# Fitting an antibody around a glycine loop

A glycine sat in a loop just past the end of one of the target's helices, where the lack of a side chain left the backbone open to a partner. The target was a thiamine-binding protein domain-containing protein, and the binder was an antibody Fv whose variants were ranked one after another. All structures and binding effects described here were computed, and none was measured.

Target sequence: MANALLSIQILPTTPGGESVIPYVDRAIEIIKASGVPYRVAPLETTMEGELSNLLAIVQEMNDAMTAKGCPSVISQIKVYYNPSSGASMGRLLEKYPDGQ

Starting design: VH: EVQLVQSGAEVKKPGSSVKVSCKASGGSSTGYIMSWVRQAPGQGLEWMGGIIARSGTPNYAQKFQGRVTITADESTSTAYMELSSLRSEDTAVYYCARGDLVDPDLARWSWGQGTLVTVSS VL: NFMLTQPHSVSESPGKTVTISCTRSSGSIGNFFVYWYQQRPGSAPTTVIYRATERPSGVPDRFSGSIDSSSNSASLTISGLKTEDEADYYCQSLDFSSSAEVFGGGTKLTVL

Backbone model:
Amino acid sequence: MANALLSIQILPTTPGGESVIPYVDRAIEIIKASGVPYRVAPLETTMEGELSNLLAIVQEMNDAMTAKGCPSVISQIKVYYNPSSGASMGRLLEKYPDGQ
Amino acid sequence: EVQLVQSGAEVKKPGSSVKVSCKASGGSSTGYIMSWVRQAPGQGLEWMGGIIARSGTPNYAQKFQGRVTITADESTSTAYMELSSLRSEDTAVYYCARGDLVDPDLARWSWGQGTLVTVSS
Amino acid sequence: NFMLTQPHSVSESPGKTVTISCTRSSGSIGNFFVYWYQQRPGSAPTTVIYRATERPSGVPDRFSGSIDSSSNSASLTISGLKTEDEADYYCQSLDFSSSAEVFGGGTKLTVL
């Protein structure tokens, strides 16, 4: 059972002032490759899982940005951590099924 | 290209434990997932669990909770799977499979050669 | 907490085309990468499709992968079937959470 939700907005400084979109897309592909449940929203992407694994994925996302030539990265992160009762995006959203 | 080499075949008695190793050559030292998958004779692939190398925190399939321990040693590029309280139905070929997270060809999985574990009295 | 369902077997003649389906029971199949593995008797699985549609180096271009969001399924298509394609094929959708099975049950392809 997942014990955490982690949302992230990754904000790389791009080389030469390029659009951030291809860089953010690469970061989201890392989330997808990890296999954790996730939901992309307009301002952030939320992951569900064991907190230590989610933080490792955040590190891999930042490393991928610098590997693509970004000189710096701001990552805005929120964590909900509940080791006793667990964490589920599905349970939190069930009474709002249209989402947007 | 990542190559995975597993430890040799083992014959075990019921109630004992087995520890299978999987050594990688090539690939990232930290940006990968290692999964353990078994296949009983004539059966399909069954996921046992996996580990994100950087965190060292494994996830296990519910069926194996309490009997399986998965670890990774990044200094030797080796992952381990230990299965305890062996039963005859644990007779299978055990595979490691590795998926790289950061590689530009992201999430390409490589498989080890398999390790036959036979549990008999 | 999800299953991947494949047909138990498919068969087709050399030179023809076969499609093997892999249907996900819950959650959108497009949210996770899908992998296809080929396994010949006595051998370890090998990857024939990764990231739903991509082929590793050395895999013939007659192997292709696709996603169909309306049926929540992935497909492996093999055109120009050859006798060496006779094997078991497994789909996988990676789920590193505490979810249940991440592999489909496998499909035996017979080339008649």

Residues are numbered sequentially along each chain, not by an antibody scheme. At the start, VL covered the loop around that glycine, target Gly35, while VH lay against the neighbouring helices.

## 1. Glutamine in place of VH Ala107

Glutamine in place of VH Ala107, in CDR-H3, scored above the starting design. Alanine had made no lasting contact, whereas glutamine just reached target Glu29 and Ala33. Its extra length may have helped, though the contacts were faint. This design became the running best.

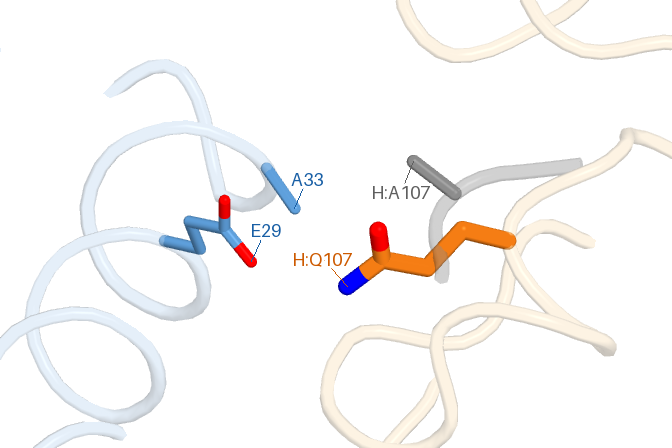
VH Ala107 (old side chain, gray) and its glutamine replacement (new, orange) beside Glu29 and Ala33 (target, blue). Each close-up shows one of several predicted models, with close polar atoms joined by dashes; the text goes by what most predictions agree on, which may be fewer bonds.

## 2. Asparagine in place of VH Thr57

With asparagine in place of VH Thr57, the design scored level with the running best. Both CDR-H2 residues hydrogen-bonded to target Ser52, but only threonine also rested against Glu50 and Asn53, so that packing apparently counted for little. Threonine stayed.

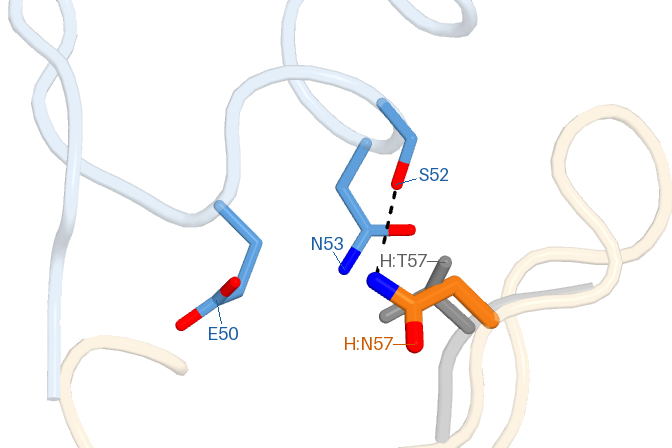
Asparagine in place of VH Thr57, with target Glu50, Ser52 and Asn53.

## 3. Aspartate in place of VL Phe96

Aspartate in place of VL Phe96, in CDR-L3, was predicted to impair binding. Phenylalanine had lain against target Gly35, and their backbones had shared a hydrogen bond. Aspartate kept neither contact and only grazed target Pro37. The looser hold on the loop probably explained the drop, and the replacement was set aside.

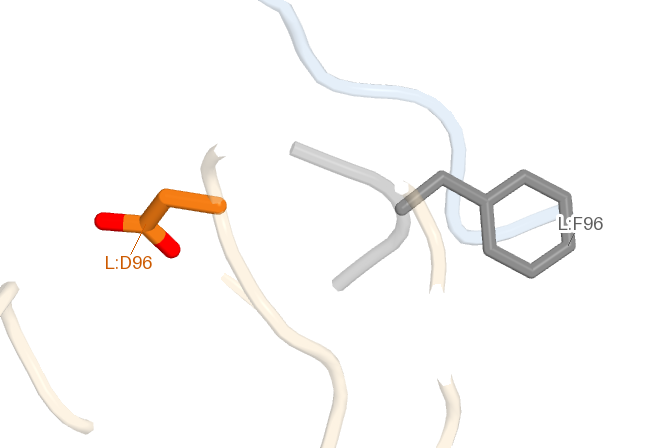
Aspartate in place of VL Phe96, with the old binder laid onto the new pose.

## 4. Leucine in place of VH Gly99, serine in place of VL Leu94

Leucine in place of VH Gly99, together with serine in place of VL Leu94, was superior by the score. In CDR-H3, the new leucine set a nonpolar side chain against target Ala33, where glycine had made no stable contact. In CDR-L3, the small serine only brushed target Gly35, which the old leucine had covered. Neither replacement was tried alone, so the credit could not be divided. Both were carried forward.

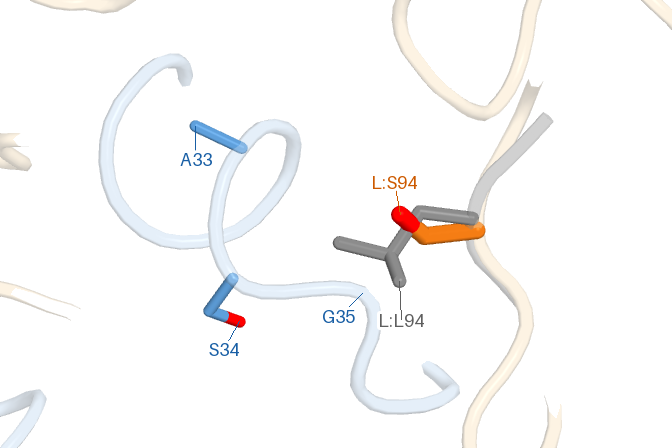
Serine in place of VL Leu94, with target Ala33, Ser34 and Gly35.

## 5. Glutamine in place of VH Ile52

Glutamine in place of VH Ile52 scored far below the running best. This CDR-H2 isoleucine had nestled against target Asn53 and Ile57. The variant could not be placed reliably on the target, so its contacts were unknown, but a flexible polar amide was plausibly a poor partner for the hydrophobic Ile57. Isoleucine was retained.

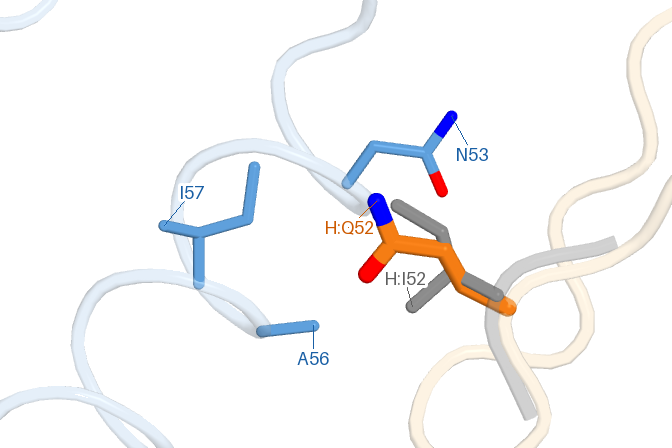
Glutamine in place of VH Ile52, laid onto the earlier pose beside target Asn53, Ala56 and Ile57.

## 6. Leucine in place of VH Ile33

The design with leucine in place of VH Ile33 was predicted to bind far worse and was dropped. Isoleucine, in CDR-H1, had leaned on target Ser34, while leucine yielded no trustworthy arrangement of the complex. The two side chains are isomers that branch at different carbons, which suggested a strict demand on shape. The old contact alone did not explain so large a loss.

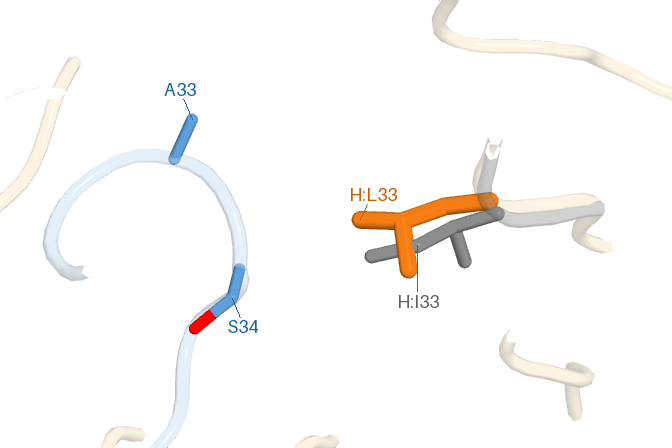
Leucine in place of VH Ile33, laid onto the earlier pose beside target Ala33 and Ser34.

## 7. Glutamine in place of VL Phe32

By the score, glutamine in place of VL Phe32 was inferior. The CDR-L1 ring had spanned target Gly35, Val36 and Tyr38, whereas glutamine merely skimmed these and Lys32. Among other shifts, VL Phe96 traded its backbone bond to Gly35 for packing against target Pro37 and Tyr38. A broad aromatic face seemed to help seat VL on the loop, and phenylalanine remained.

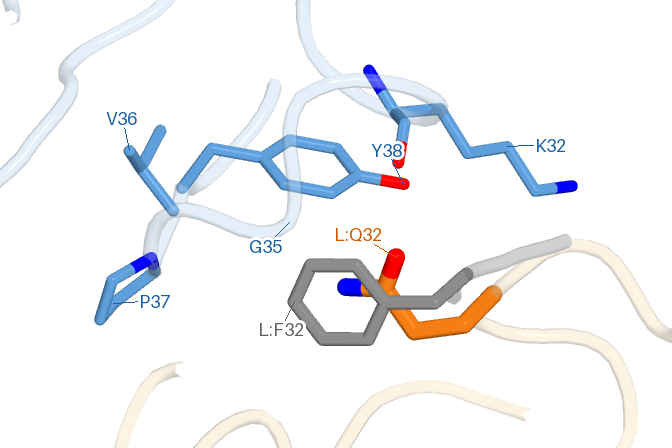
Glutamine in place of VL Phe32, with target Lys32, Gly35, Val36, Pro37 and Tyr38.

## 8. Arginine in place of VL Glu101

Arginine in place of VL Glu101, in CDR-L3, was predicted to improve binding. Glutamate had found no regular partner on the target, but arginine hydrogen-bonded to the backbone of Ala33 and Ser34. Carbonyl oxygens left exposed at the end of a helix likely suited this positively charged donor. Elsewhere, VH Leu101 gained contact with target Ile30, while the losses included the bond from VL Phe96 to target Gly35. Arginine joined the running best.

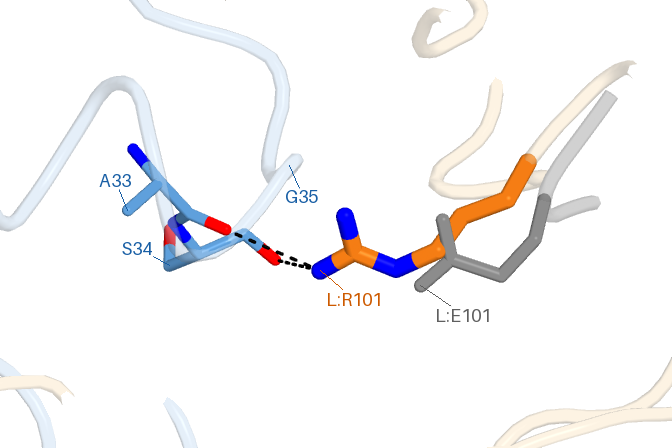
Arginine in place of VL Glu101, with target Ala33, Ser34 and Gly35.

## 9. Aspartate in place of VL Phe96

Aspartate in place of VL Phe96, the replacement from design 3, now scored above the running best and was kept. Aspartate again only grazed target Pro37, but the phenylalanine it replaced had been resting on target Tyr38, already without its bond to Gly35. Removing the ring therefore probably cost less than before. The source of the gain was less clear, although VL Phe32 picked up contact with target Lys32.

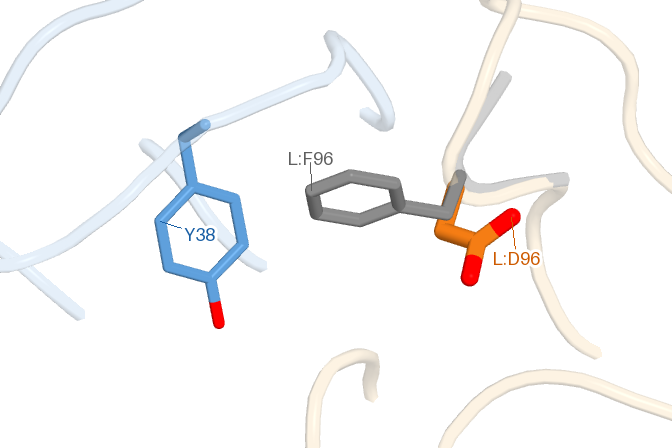
Aspartate in place of VL Phe96, with target Tyr38.

## 10. Tyrosine in place of VL Phe32, asparagine in place of VL Ser99

Tyrosine in place of VL Phe32 and asparagine in place of VL Ser99 together left predicted binding about the same. Tyrosine preserved the ring's contacts with target Gly35, Val36 and Tyr38 and added a hydrogen bond to the Val36 backbone, but let go of Lys32. Asparagine, in CDR-L3, settled against Val36, which serine had hardly reached. Gains and losses may have cancelled, and neither replacement was kept.

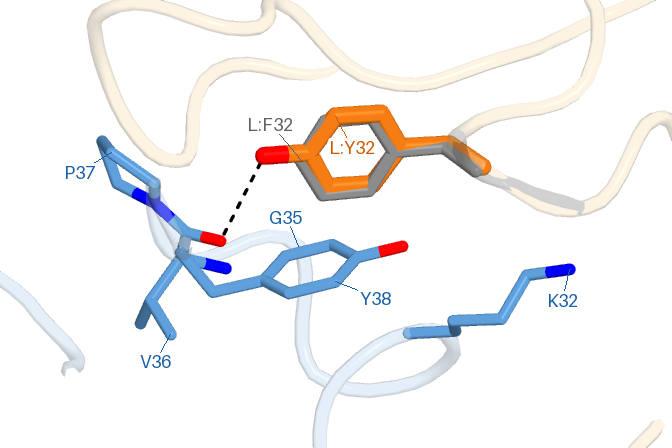
Tyrosine in place of VL Phe32, with target Lys32, Gly35, Val36, Pro37 and Tyr38.

## 11. Tyrosine in place of VL Arg51

With tyrosine in place of VL Arg51, the design scored below the running best. The CDR-L2 arginine had formed a salt bridge with target Glu29, despite lying near the positive target Arg26. Tyrosine made only glancing contact with those two and Ala33, and VH Pro104, VH Gln107 and VL Phe32 each lost packing. The salt bridge apparently outweighed the repulsion, and arginine stayed.

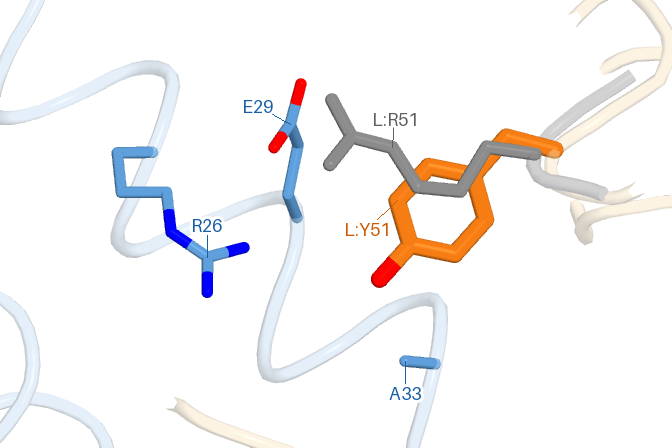
Tyrosine in place of VL Arg51, with target Arg26, Glu29 and Ala33.

## 12. Glutamate in place of VH Pro104

Glutamate in place of VH Pro104, in CDR-H3, was neither superior nor inferior by the score. Like proline, it lay against target Arg26, and it added salt bridges to Arg26 and Lys68. It also came close to target Glu29, whose negative charge may have offset them. Proline was retained.

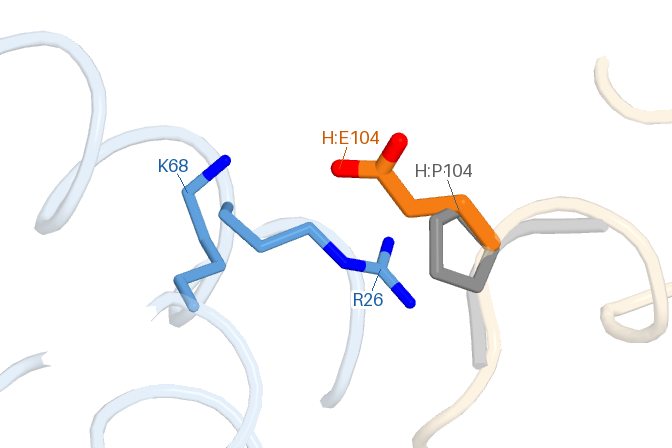
Glutamate in place of VH Pro104, with target Arg26 and Lys68.

## 13. Isoleucine in place of VH Val102

The design with isoleucine in place of VH Val102 was predicted to bind about equally well. This CDR-H3 position kept its backbone hydrogen bond to target Arg26 and its contacts with Glu60 and Asp63, but lost Ala64. The extra carbon seemed to offer no net advantage, and valine remained.

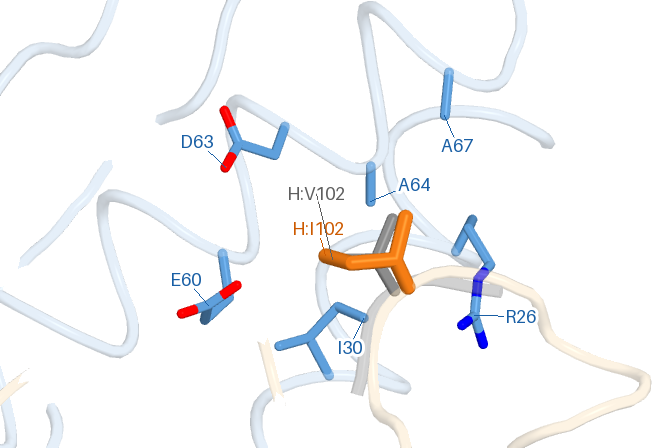
Isoleucine in place of VH Val102, with target Arg26, Ile30, Glu60, Asp63, Ala64 and Ala67.

## 14. Tyrosine in place of VH Pro104

Tyrosine in place of VH Pro104 scored on a par with the running best and was not adopted. It met target Arg26 as proline had, while VH Leu101 lost its backbone bond to Arg26 and gained contact with target Ser34. Proline, glutamate and tyrosine had fared alike, suggesting a tolerant position.

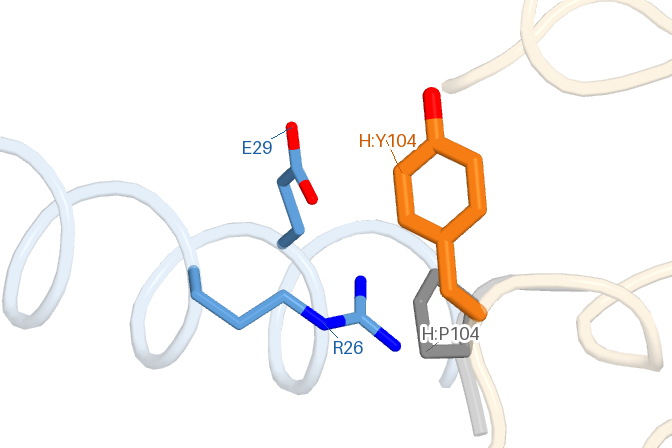
Tyrosine in place of VH Pro104, with target Arg26 and Glu29.

## 15. Threonine in place of VL Ser99

Threonine in place of VL Ser99 made no clear difference to predicted binding. Serine had hovered at the edge of target Gly35, Val36 and Pro37, and threonine, with its added methyl group, sat more closely against Val36. That contact was apparently too small to matter, and serine stayed.

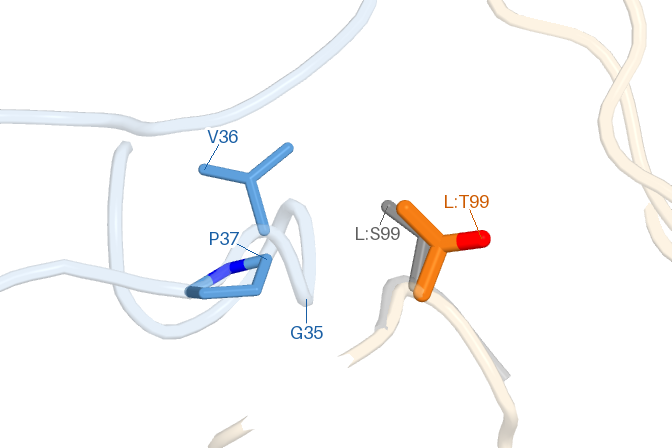
Threonine in place of VL Ser99, with target Gly35, Val36 and Pro37.

## What this target wanted

Design 9 was the overall best and scored far above the start, with a confidently predicted interface. It carried VH Leu99 and Gln107 along with VL Ser94, Asp96 and Arg101.

Final design: VH: EVQLVQSGAEVKKPGSSVKVSCKASGGSSTGYIMSWVRQAPGQGLEWMGGIIARSGTPNYAQKFQGRVTITADESTSTAYMELSSLRSEDTAVYYCARLDLVDPDLQRWSWGQGTLVTVSS VL: NFMLTQPHSVSESPGKTVTISCTRSSGSIGNFFVYWYQQRPGSAPTTVIYRATERPSGVPDRFSGSIDSSSNSASLTISGLKTEDEADYYCQSSDDSSSARVFGGGTKLTVL

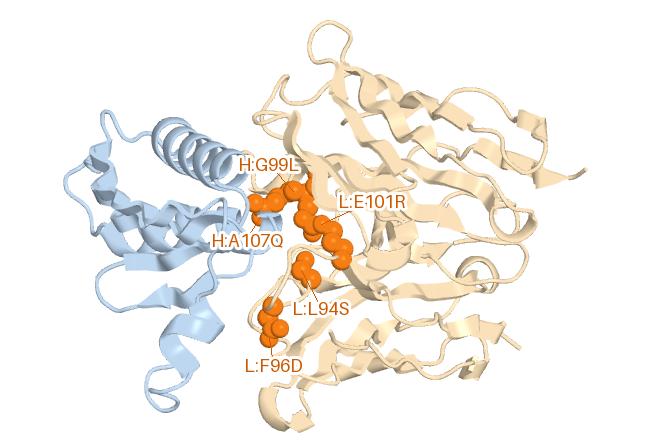
The final complex, with the target pale blue, the binder pale orange and side chains that differ from the start as orange spheres.

On the helices, the predictions favored isoleucine at VH 33, against target Ser34, and at VH 52, against target Asn53 and Ile57. They also favored arginine at VL 51, opposite target Glu29. Around the glycine loop, they preferred an aromatic ring at VL 32 and a long, positive hydrogen-bond donor at VL 101. The salt bridges from VH Arg54 to target Glu60 and Asp63 appeared in both the starting and final models, though that position was never varied.

The replacements to avoid, by these predictions, were a polar amide at VH 52 or VL 32, shifted branching at VH 33 and a neutral ring at VL 51. VH 57, 102 and 104 and VL 99 tolerated the alternatives tried without benefiting from them. At VL 96 the preference depended on context: phenylalanine was favored while its backbone held target Gly35, and aspartate once VL Arg101 was present and that bond had gone.